Mutations in a nanobody modelled against a Gluconobacter monooxygenase

The target was an antibiotic biosynthesis monooxygenase from Gluconobacter, or possibly one domain of it: MSHAACVVAILTVSSDQARELELELVRCIVASRAEEGCQRYVISRDQDHAGRFTAEERWASTEAFEQHLETPHFRSLAALLDRLGASVQLMKVTPLDEISDAI

The starting nanobody, numbered sequentially along the chain, was: QVQLVESGGGLAKPGGSLRLSCVATGTYFSNAILGWYRQAPGKDRELVAEIKSDGSTNYADSVKGRFTISRDDAKNAVYLQMSDLKSEDTAVYYCNIRSELRFGYYPIKFDYWGQGTRVTVSS

Predicted complex (target, then binder):
Amino acid sequence: MSHAACVVAILTVSSDQARELELELVRCIVASRAEEGCQRYVISRDQDHAGRFTAEERWASTEAFEQHLETPHFRSLAALLDRLGASVQLMKVTPLDEISDAI
Amino acid sequence: QVQLVESGGGLAKPGGSLRLSCVATGTYFSNAILGWYRQAPGKDRELVAEIKSDGSTNYADSVKGRFTISRDDAKNAVYLQMSDLKSEDTAVYYCNIRSELRFGYYPIKFDYWGQGTRVTVSS
């Protein structure tokens, strides 16, 4: 049985590139939430640092997350991140309120 | 959208020279491997030359000493200076960009191709 994959990402571009990235992120939100394995997909703008964004994601499994990385909408976003020279920090996380001592 | 536009092809005589250019839009060259490939009628596409971001180059044996690849990252361009042209250099020449986005532990790879420019070498 696969466990849910929880992911936090931090995406950073220069401030003059922020609007272009934001437009692509909004399109990616809509398409990603339509994927069968997507359980949570929330992207937020950092209020204090122009060009910095967070993604909070939950996928039905690691395999579902990896399939997401192959989608046209993710690959379009990834191509933009590559073009902009974006900084990407990606963390696979375990939500602390979902930890079970009996597993 | 990534677009690659090749130019500079045409007809040349043996021993002549041509300079191929490829200008890219929609991508950032600085971490990419840039290359030229060619495909002669009835043959497979083959590497001619490539140049990495650190400036290191790799050439096919058949073109060493005759062809020079270079890059101009400020203009988003890659060039192939072809000298001492031979009939076996006749082909369609394609510009290629390979890049990678590091997405945590997941490499996201991109491979972009131009539409090609024809080079014909005949007496």

Every structure and every effect on binding described here came from computation, not from experiment.

The first candidate carried Phe110Lys in the binder's CDR3 loop, and its predicted engagement with the target faded sharply. The phenylalanine had rested against Ala78, Ala79 and Asp82 on a target helix, whereas the lysine variant could not be placed with confidence. Alanines leave a shallow, nonpolar surface that a flat ring covers well. A flexible, charged chain was probably a poor substitute, even with an aspartate nearby.

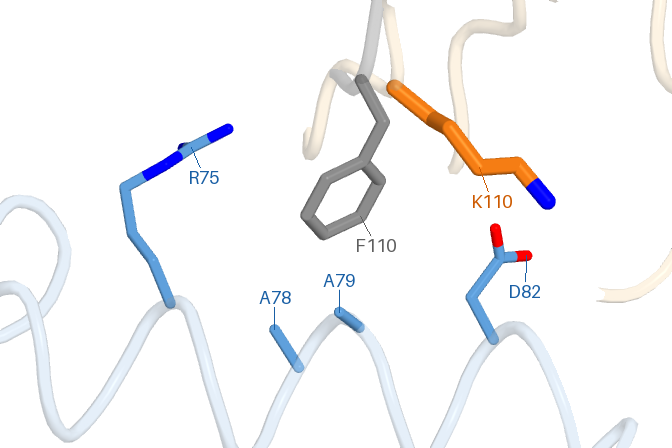
Phe110Lys laid onto the parent's pose near Arg75, Ala78, Ala79 and Asp82, with the old side chain gray, the new one orange and target residues blue. These views use one predicted model apiece and draw its polar contacts as dashes; the discussion ignores those that don't recur across predictions.

When introduced into CDR3, Glu100Asp severely impaired predicted binding. The glutamate had only grazed the target's Asp82, and no reliable complex emerged with aspartate. The contacts did not explain so large an effect, although bringing the charge closer to the backbone may have disturbed the loop's shape.

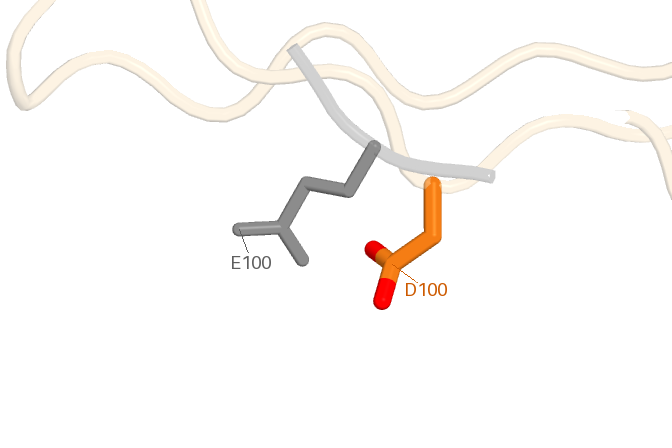
Glu100Asp, with no target residue close enough to be drawn.

With Tyr106Asn, also in CDR3, the binder was predicted to bind far less strongly. The tyrosine had lain against the target's Phe65, Glu66 and Leu69 on a helix and Leu90 and Lys92 on a strand, hydrogen bonding to Glu66 and Lys92. The variant had no dependable pose. Asparagine can form hydrogen bonds, but it presumably lacked the reach and the broad ring needed to bridge these parts of the target.

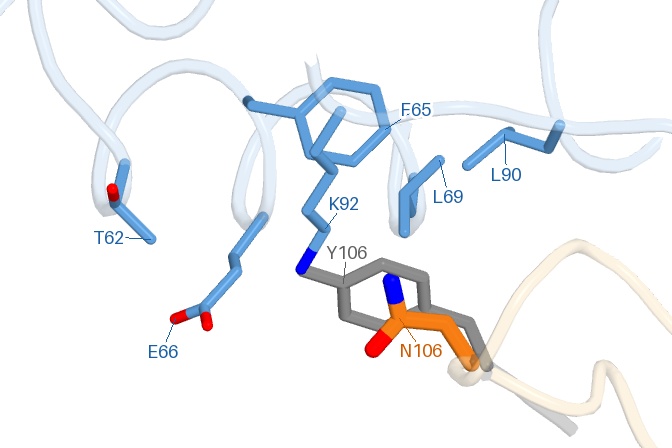
Tyr106Asn beside target residues including Phe65, Glu66, Leu69, Leu90 and Lys92.

For the CDR3 mutation Ser99Leu, the computed direction of binding was steeply downward. The serine had formed a hydrogen bond with the target's Asp82, and with leucine the binder's position became uncertain. A hydrocarbon side chain cannot donate that bond, and it may have shielded the carboxylate from water while offering nothing in return.

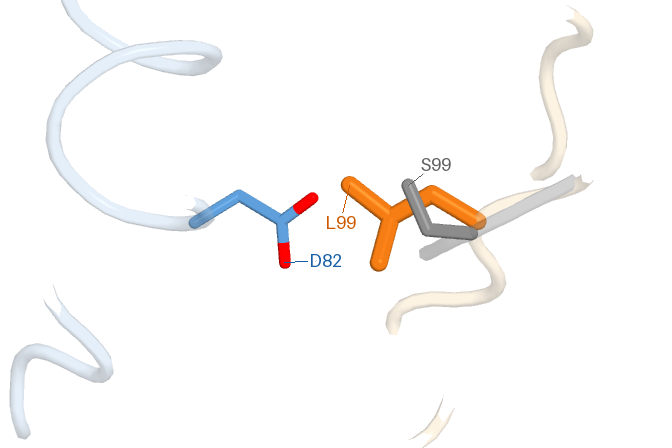
Ser99Leu laid onto the parent's pose beside the target's Asp82.

The Tyr106Thr variant's modelled engagement fell away markedly. No trustworthy arrangement replaced the tyrosine's packing and its hydrogen bonds to the target's Glu66 and Lys92. Threonine kept a hydroxyl but held it close to the backbone, which suggested, as asparagine had, that a polar group was insufficient without the ring that carried it outward.

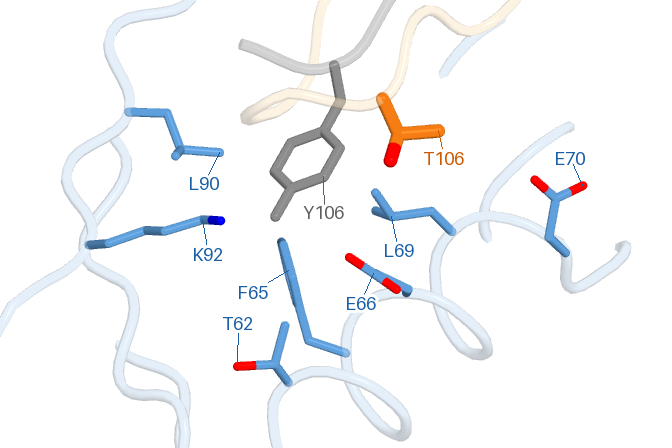
Tyr106Thr with the target's Phe65, Glu66, Leu69, Leu90 and Lys92 among the residues drawn.

Introducing Ser99Arg had essentially no effect on predicted binding. A salt bridge to the target's Asp82 replaced the serine's hydrogen bond, and other contacts shifted. The binder's Leu101 moved from Ala78 to Val88, its Phe103 left Leu69 for Ala78 and Leu81, and its Tyr28 lost Arg83. Set beside the leucine result, this implied that position 99 needed a polar partner for the aspartate and could tolerate a long one. The starting design remained the parent sequence.

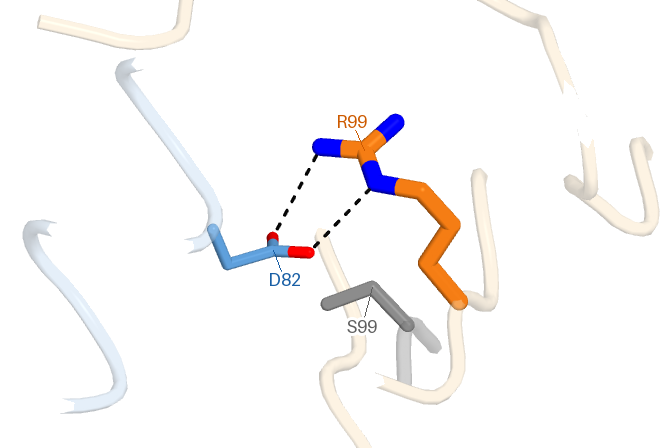
Ser99Arg and the target's Asp82.

With Tyr28Asn in CDR1, the binder was expected to bind more strongly. The tyrosine had leaned on the target's Arg83. Asparagine preserved that contact and added a hydrogen bond to the backbone of Asp82, while the binder's Ile108 picked up a contact with Leu69. A short amide is well suited to meeting exposed backbone near the end of a helix, which may have accounted for the gain. This candidate became the parent sequence.

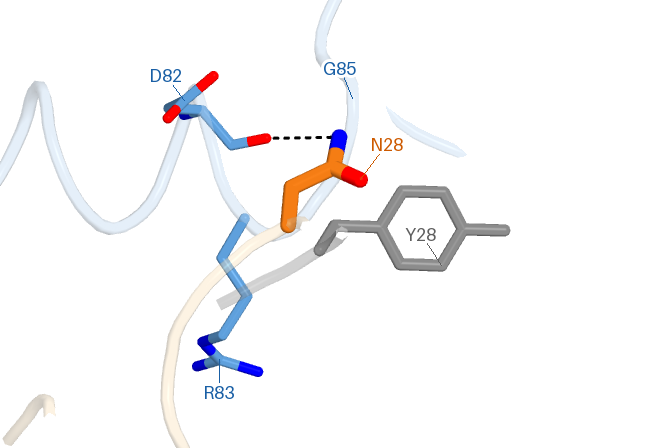
Tyr28Asn near the target's Asp82, Arg83 and Gly85.

For Tyr105Glu in CDR3, the predicted direction was upward. The tyrosine had made no lasting contact with the target, but glutamate formed a salt bridge with Lys92, and the binder's Ile108 came to rest on Ala78. The likely benefit was a complementary charge at a position that had offered the interface little. The mutation was kept, so the parent sequence now contained both Asn28 and Glu105.

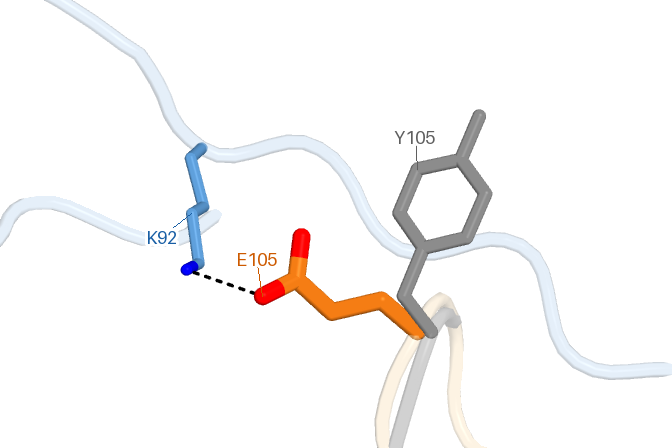
Tyr105Glu and the target's Lys92.

The engagement of the CDR3 variant Gly104Tyr was computed to weaken greatly. Glycine had only brushed the target's Leu90, and the tyrosine variant found no convincing placement. Glycine permits backbone angles that other residues resist and takes up very little room. Either property could have mattered here, between the binder's closely engaged Phe103 and Tyr106.

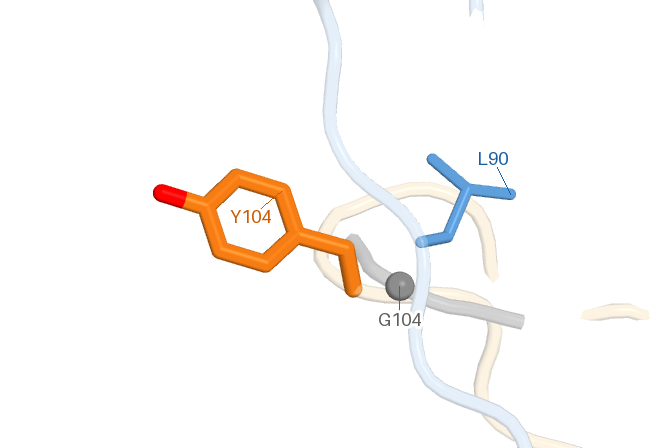
Gly104Tyr next to the target's Leu90.

The CDR3 mutation Arg102Leu left predicted binding about where it had been. Arginine and leucine alike made only glancing contact with the target's Val88. Exchanging a positive charge for a hydrophobic group apparently mattered little at a position so loosely involved, and the parent sequence kept its arginine.

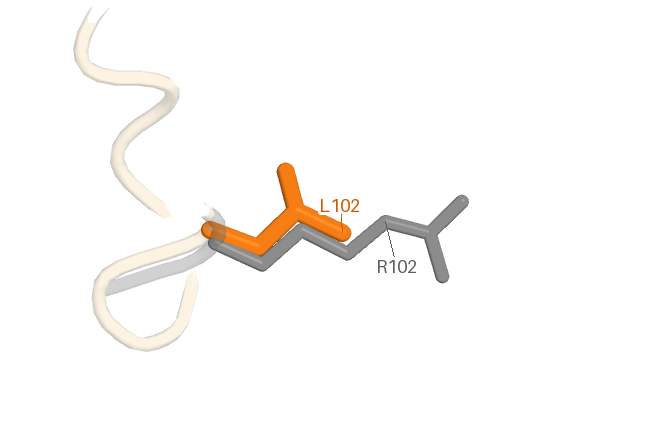
Arg102Leu, with no target residue within drawing distance.

Carrying Phe103Leu in CDR3, the binder was predicted to bind less strongly. Phenylalanine had spanned a hydrophobic patch formed by the target's Leu69, Phe74, Val88 and Leu90, of which leucine reached only Phe74 and Val88. The binder's Tyr106 also lost Leu90, and its Ile108 lost Ala78. Being nonpolar was seemingly not enough, since the smaller side chain covered less of the patch and the surrounding packing loosened.

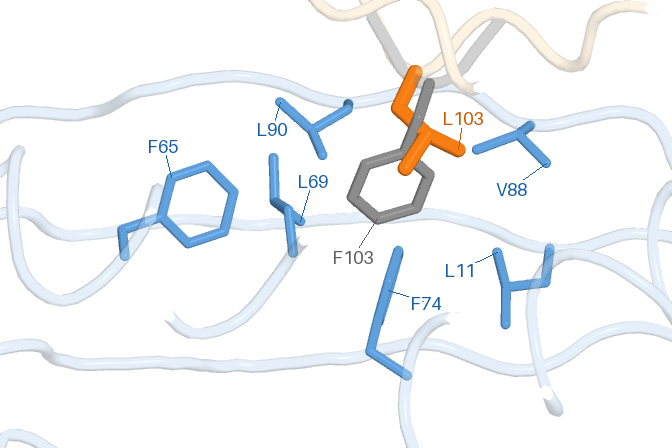
Phe103Leu among the target's Leu11, Phe65, Leu69, Phe74, Val88 and Leu90.

For Ile108Val in CDR3, the modelled trend was downward. Isoleucine had sat against the target's Phe74 and Ala78, while valine, shorter by a carbon, touched Arg75 instead. The binder's Leu101 shifted from Ala78 to Val88, its Phe103 traded Leu69 for Ala78 and Leu81, and its Tyr106 lost Leu90. The extra length of isoleucine probably helped it reach Phe74 and keep its neighbours seated.

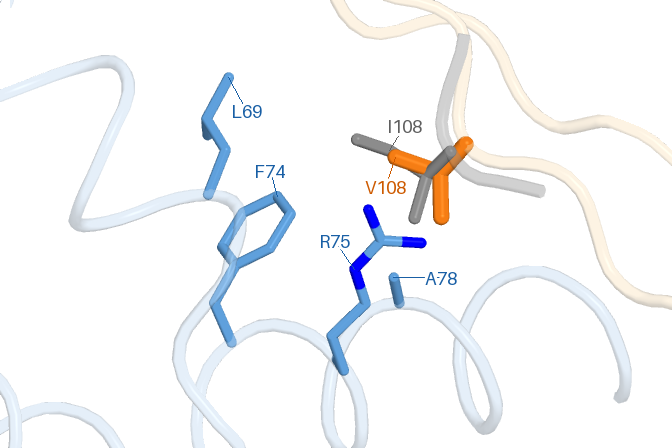
Ile108Val near the target's Leu69, Phe74, Arg75 and Ala78.

The Tyr112Val variant, altered at the end of CDR3, showed a steep fall in predicted engagement. Tyrosine had made only marginal contact with the target's Ala79, and valine made no consistent contact. That small change did not account for the size of the loss, so the tyrosine may have served indirectly by supporting the base of the loop.

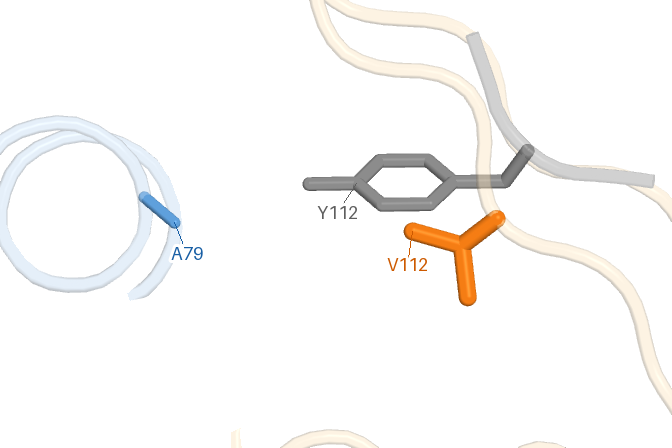
Tyr112Val and the target's Ala79.

When introduced at the same position, Tyr112Phe impaired predicted binding, though less severely than valine had. Phenylalanine likewise gave up the faint contact with the target's Ala79. The comparison suggested that the aromatic ring supplied part of the tyrosine's value and the hydroxyl another part, although the interface contacts did not reveal how.

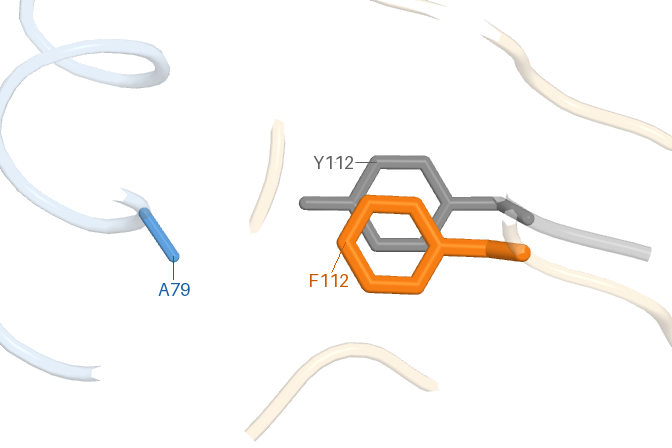
Tyr112Phe beside the target's Ala79.

With Arg102Ile, the binder was expected to bind about as strongly as the parent sequence. Isoleucine, like arginine, just skimmed the target's Val88. This agreed with the leucine result and suggested that neither charge nor branching counted for much here. The mutation was not carried forward.

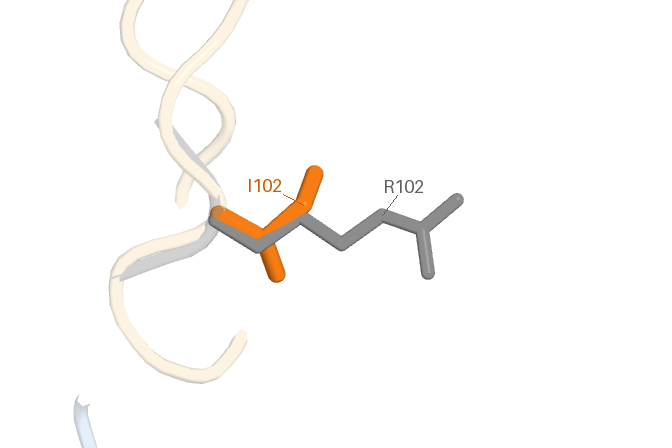
Arg102Ile, with no target residue near enough to be shown.

For Tyr106Gly, predicted binding moved sharply downward. Removing the side chain took away the ring that had covered the target's Phe65, Leu69 and Leu90, along with the hydrogen bonds to Glu66 and Lys92, and the complex could no longer be modelled reliably. Asparagine, threonine and glycine together pointed to a need for size and reach, without separating the ring's contribution from the hydroxyl's.

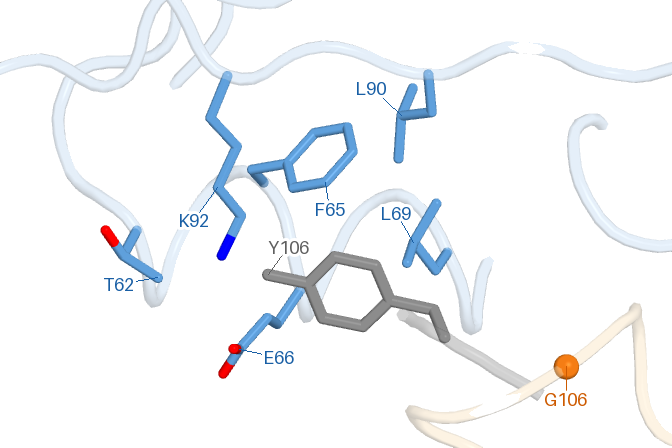
Tyr106Gly laid onto the parent's pose near the target's Phe65, Glu66, Leu69, Leu90 and Lys92.

The Phe110Pro variant's computed engagement declined drastically. The phenylalanine's packing against the target's Ala78, Ala79 and Asp82 gave way to an ill-defined complex. Proline is largely nonpolar, but it is compact and constrains the backbone. As with lysine, the simplest inference was that this stretch of helix called for a broad hydrophobic face.

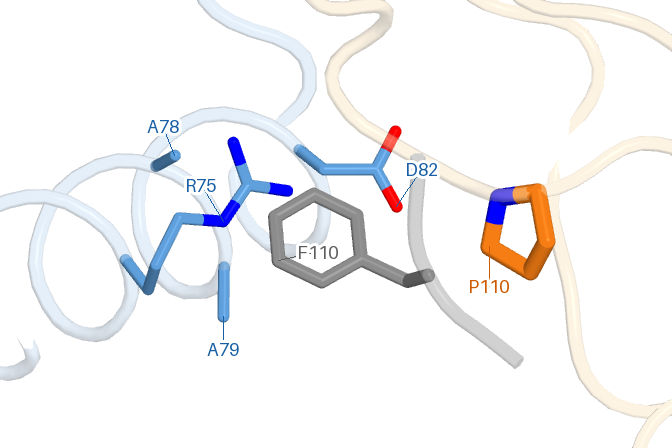
Phe110Pro with the target's Arg75, Ala78, Ala79 and Asp82.

Introducing Leu101Ile into CDR3 made no appreciable difference to predicted binding. Isoleucine kept the leucine's contacts with the target's Ala78, Leu81 and Asp82 and also reached Val88. Meanwhile the binder's Phe103 exchanged Leu69 for Leu81, and its Tyr106 lost Leu90. The gains and losses appeared to cancel, and leucine stayed in the parent sequence.

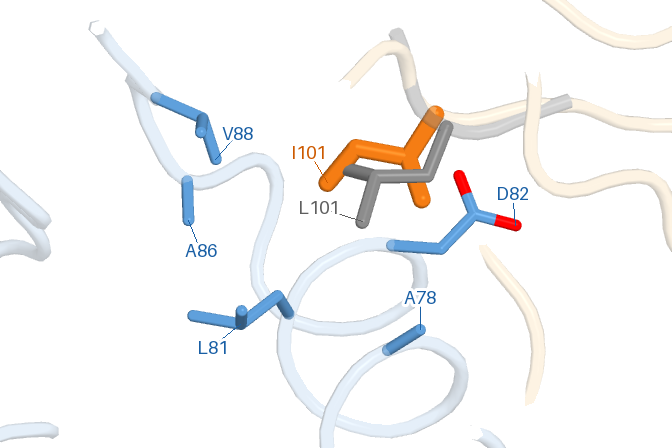
Leu101Ile among the target's Ala78, Leu81, Asp82, Ala86 and Val88.

With Ile108Glu, the binder was predicted to bind far less strongly. Isoleucine had covered the target's Phe74 and Ala78, and the glutamate variant settled into no credible pose. Burying a carboxylate against nonpolar groups is costly, and the nearby Arg75 of the target evidently did not compensate. Taken with valine, this suggested that the position required both hydrophobicity and sufficient length.

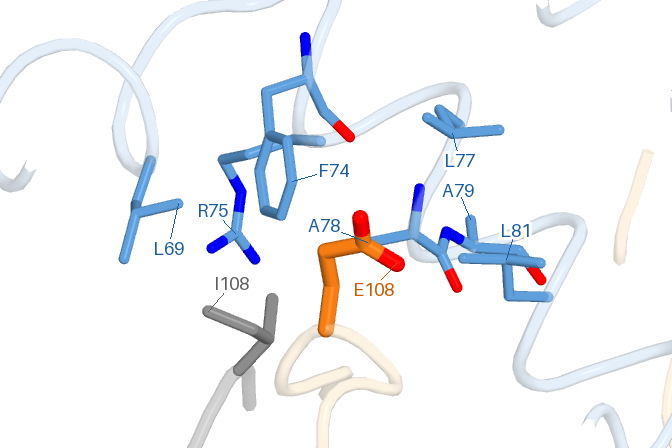
Ile108Glu laid onto the parent's pose near target residues including Leu69, Phe74, Arg75 and Ala78.

The best design overall combined Tyr28Asn and Tyr105Glu. Its predicted binding was far better than that of the starting nanobody, although the modelled interface was only moderately certain. Its sequence was: QVQLVESGGGLAKPGGSLRLSCVATGTNFSNAILGWYRQAPGKDRELVAEIKSDGSTNYADSVKGRFTISRDDAKNAVYLQMSDLKSEDTAVYYCNIRSELRFGEYPIKFDYWGQGTRVTVSS

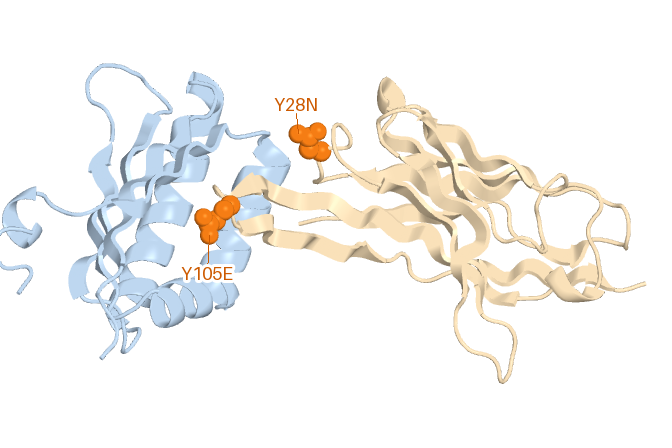
The whole final complex, with the target pale blue, the binder pale orange and the side chains that differ from the start as orange spheres.

The predictions favored a binder whose CDR3 covered the target's nonpolar helix and strand surfaces with large side chains. These were Phe103 over Leu69, Phe74, Val88 and Leu90, Tyr106 across Phe65, Leu69 and Leu90 with hydrogen bonds to Glu66 and Lys92, and Phe110 over Ala78 and Ala79. Aliphatic residues completed the packing, with isoleucine at binder position 108 against Phe74 and Ala78, and leucine or isoleucine at 101 against Ala78 and Leu81.

Around that core, the models favored polar partners matched to the target: serine or arginine at binder position 99 for Asp82, and glutamate at 105 for Lys92. Asparagine was preferred to tyrosine at 28, beside the target's Arg83, though its backbone hydrogen bond was not a steady feature of the final model. The backbone of the binder's Lys109 also hydrogen bonded to the target's Arg75, and position 102 tolerated both hydrophobic replacements tried.

The predictions argued against shrinking the binder's packing residues, putting charges at 108 or 110, and facing the target's Asp82 with a hydrophobic side chain at 99. They also favored keeping the binder's Glu100, Gly104 and Tyr112, which scarcely met the target yet were costly to replace, possibly because they maintained the shape of the loop.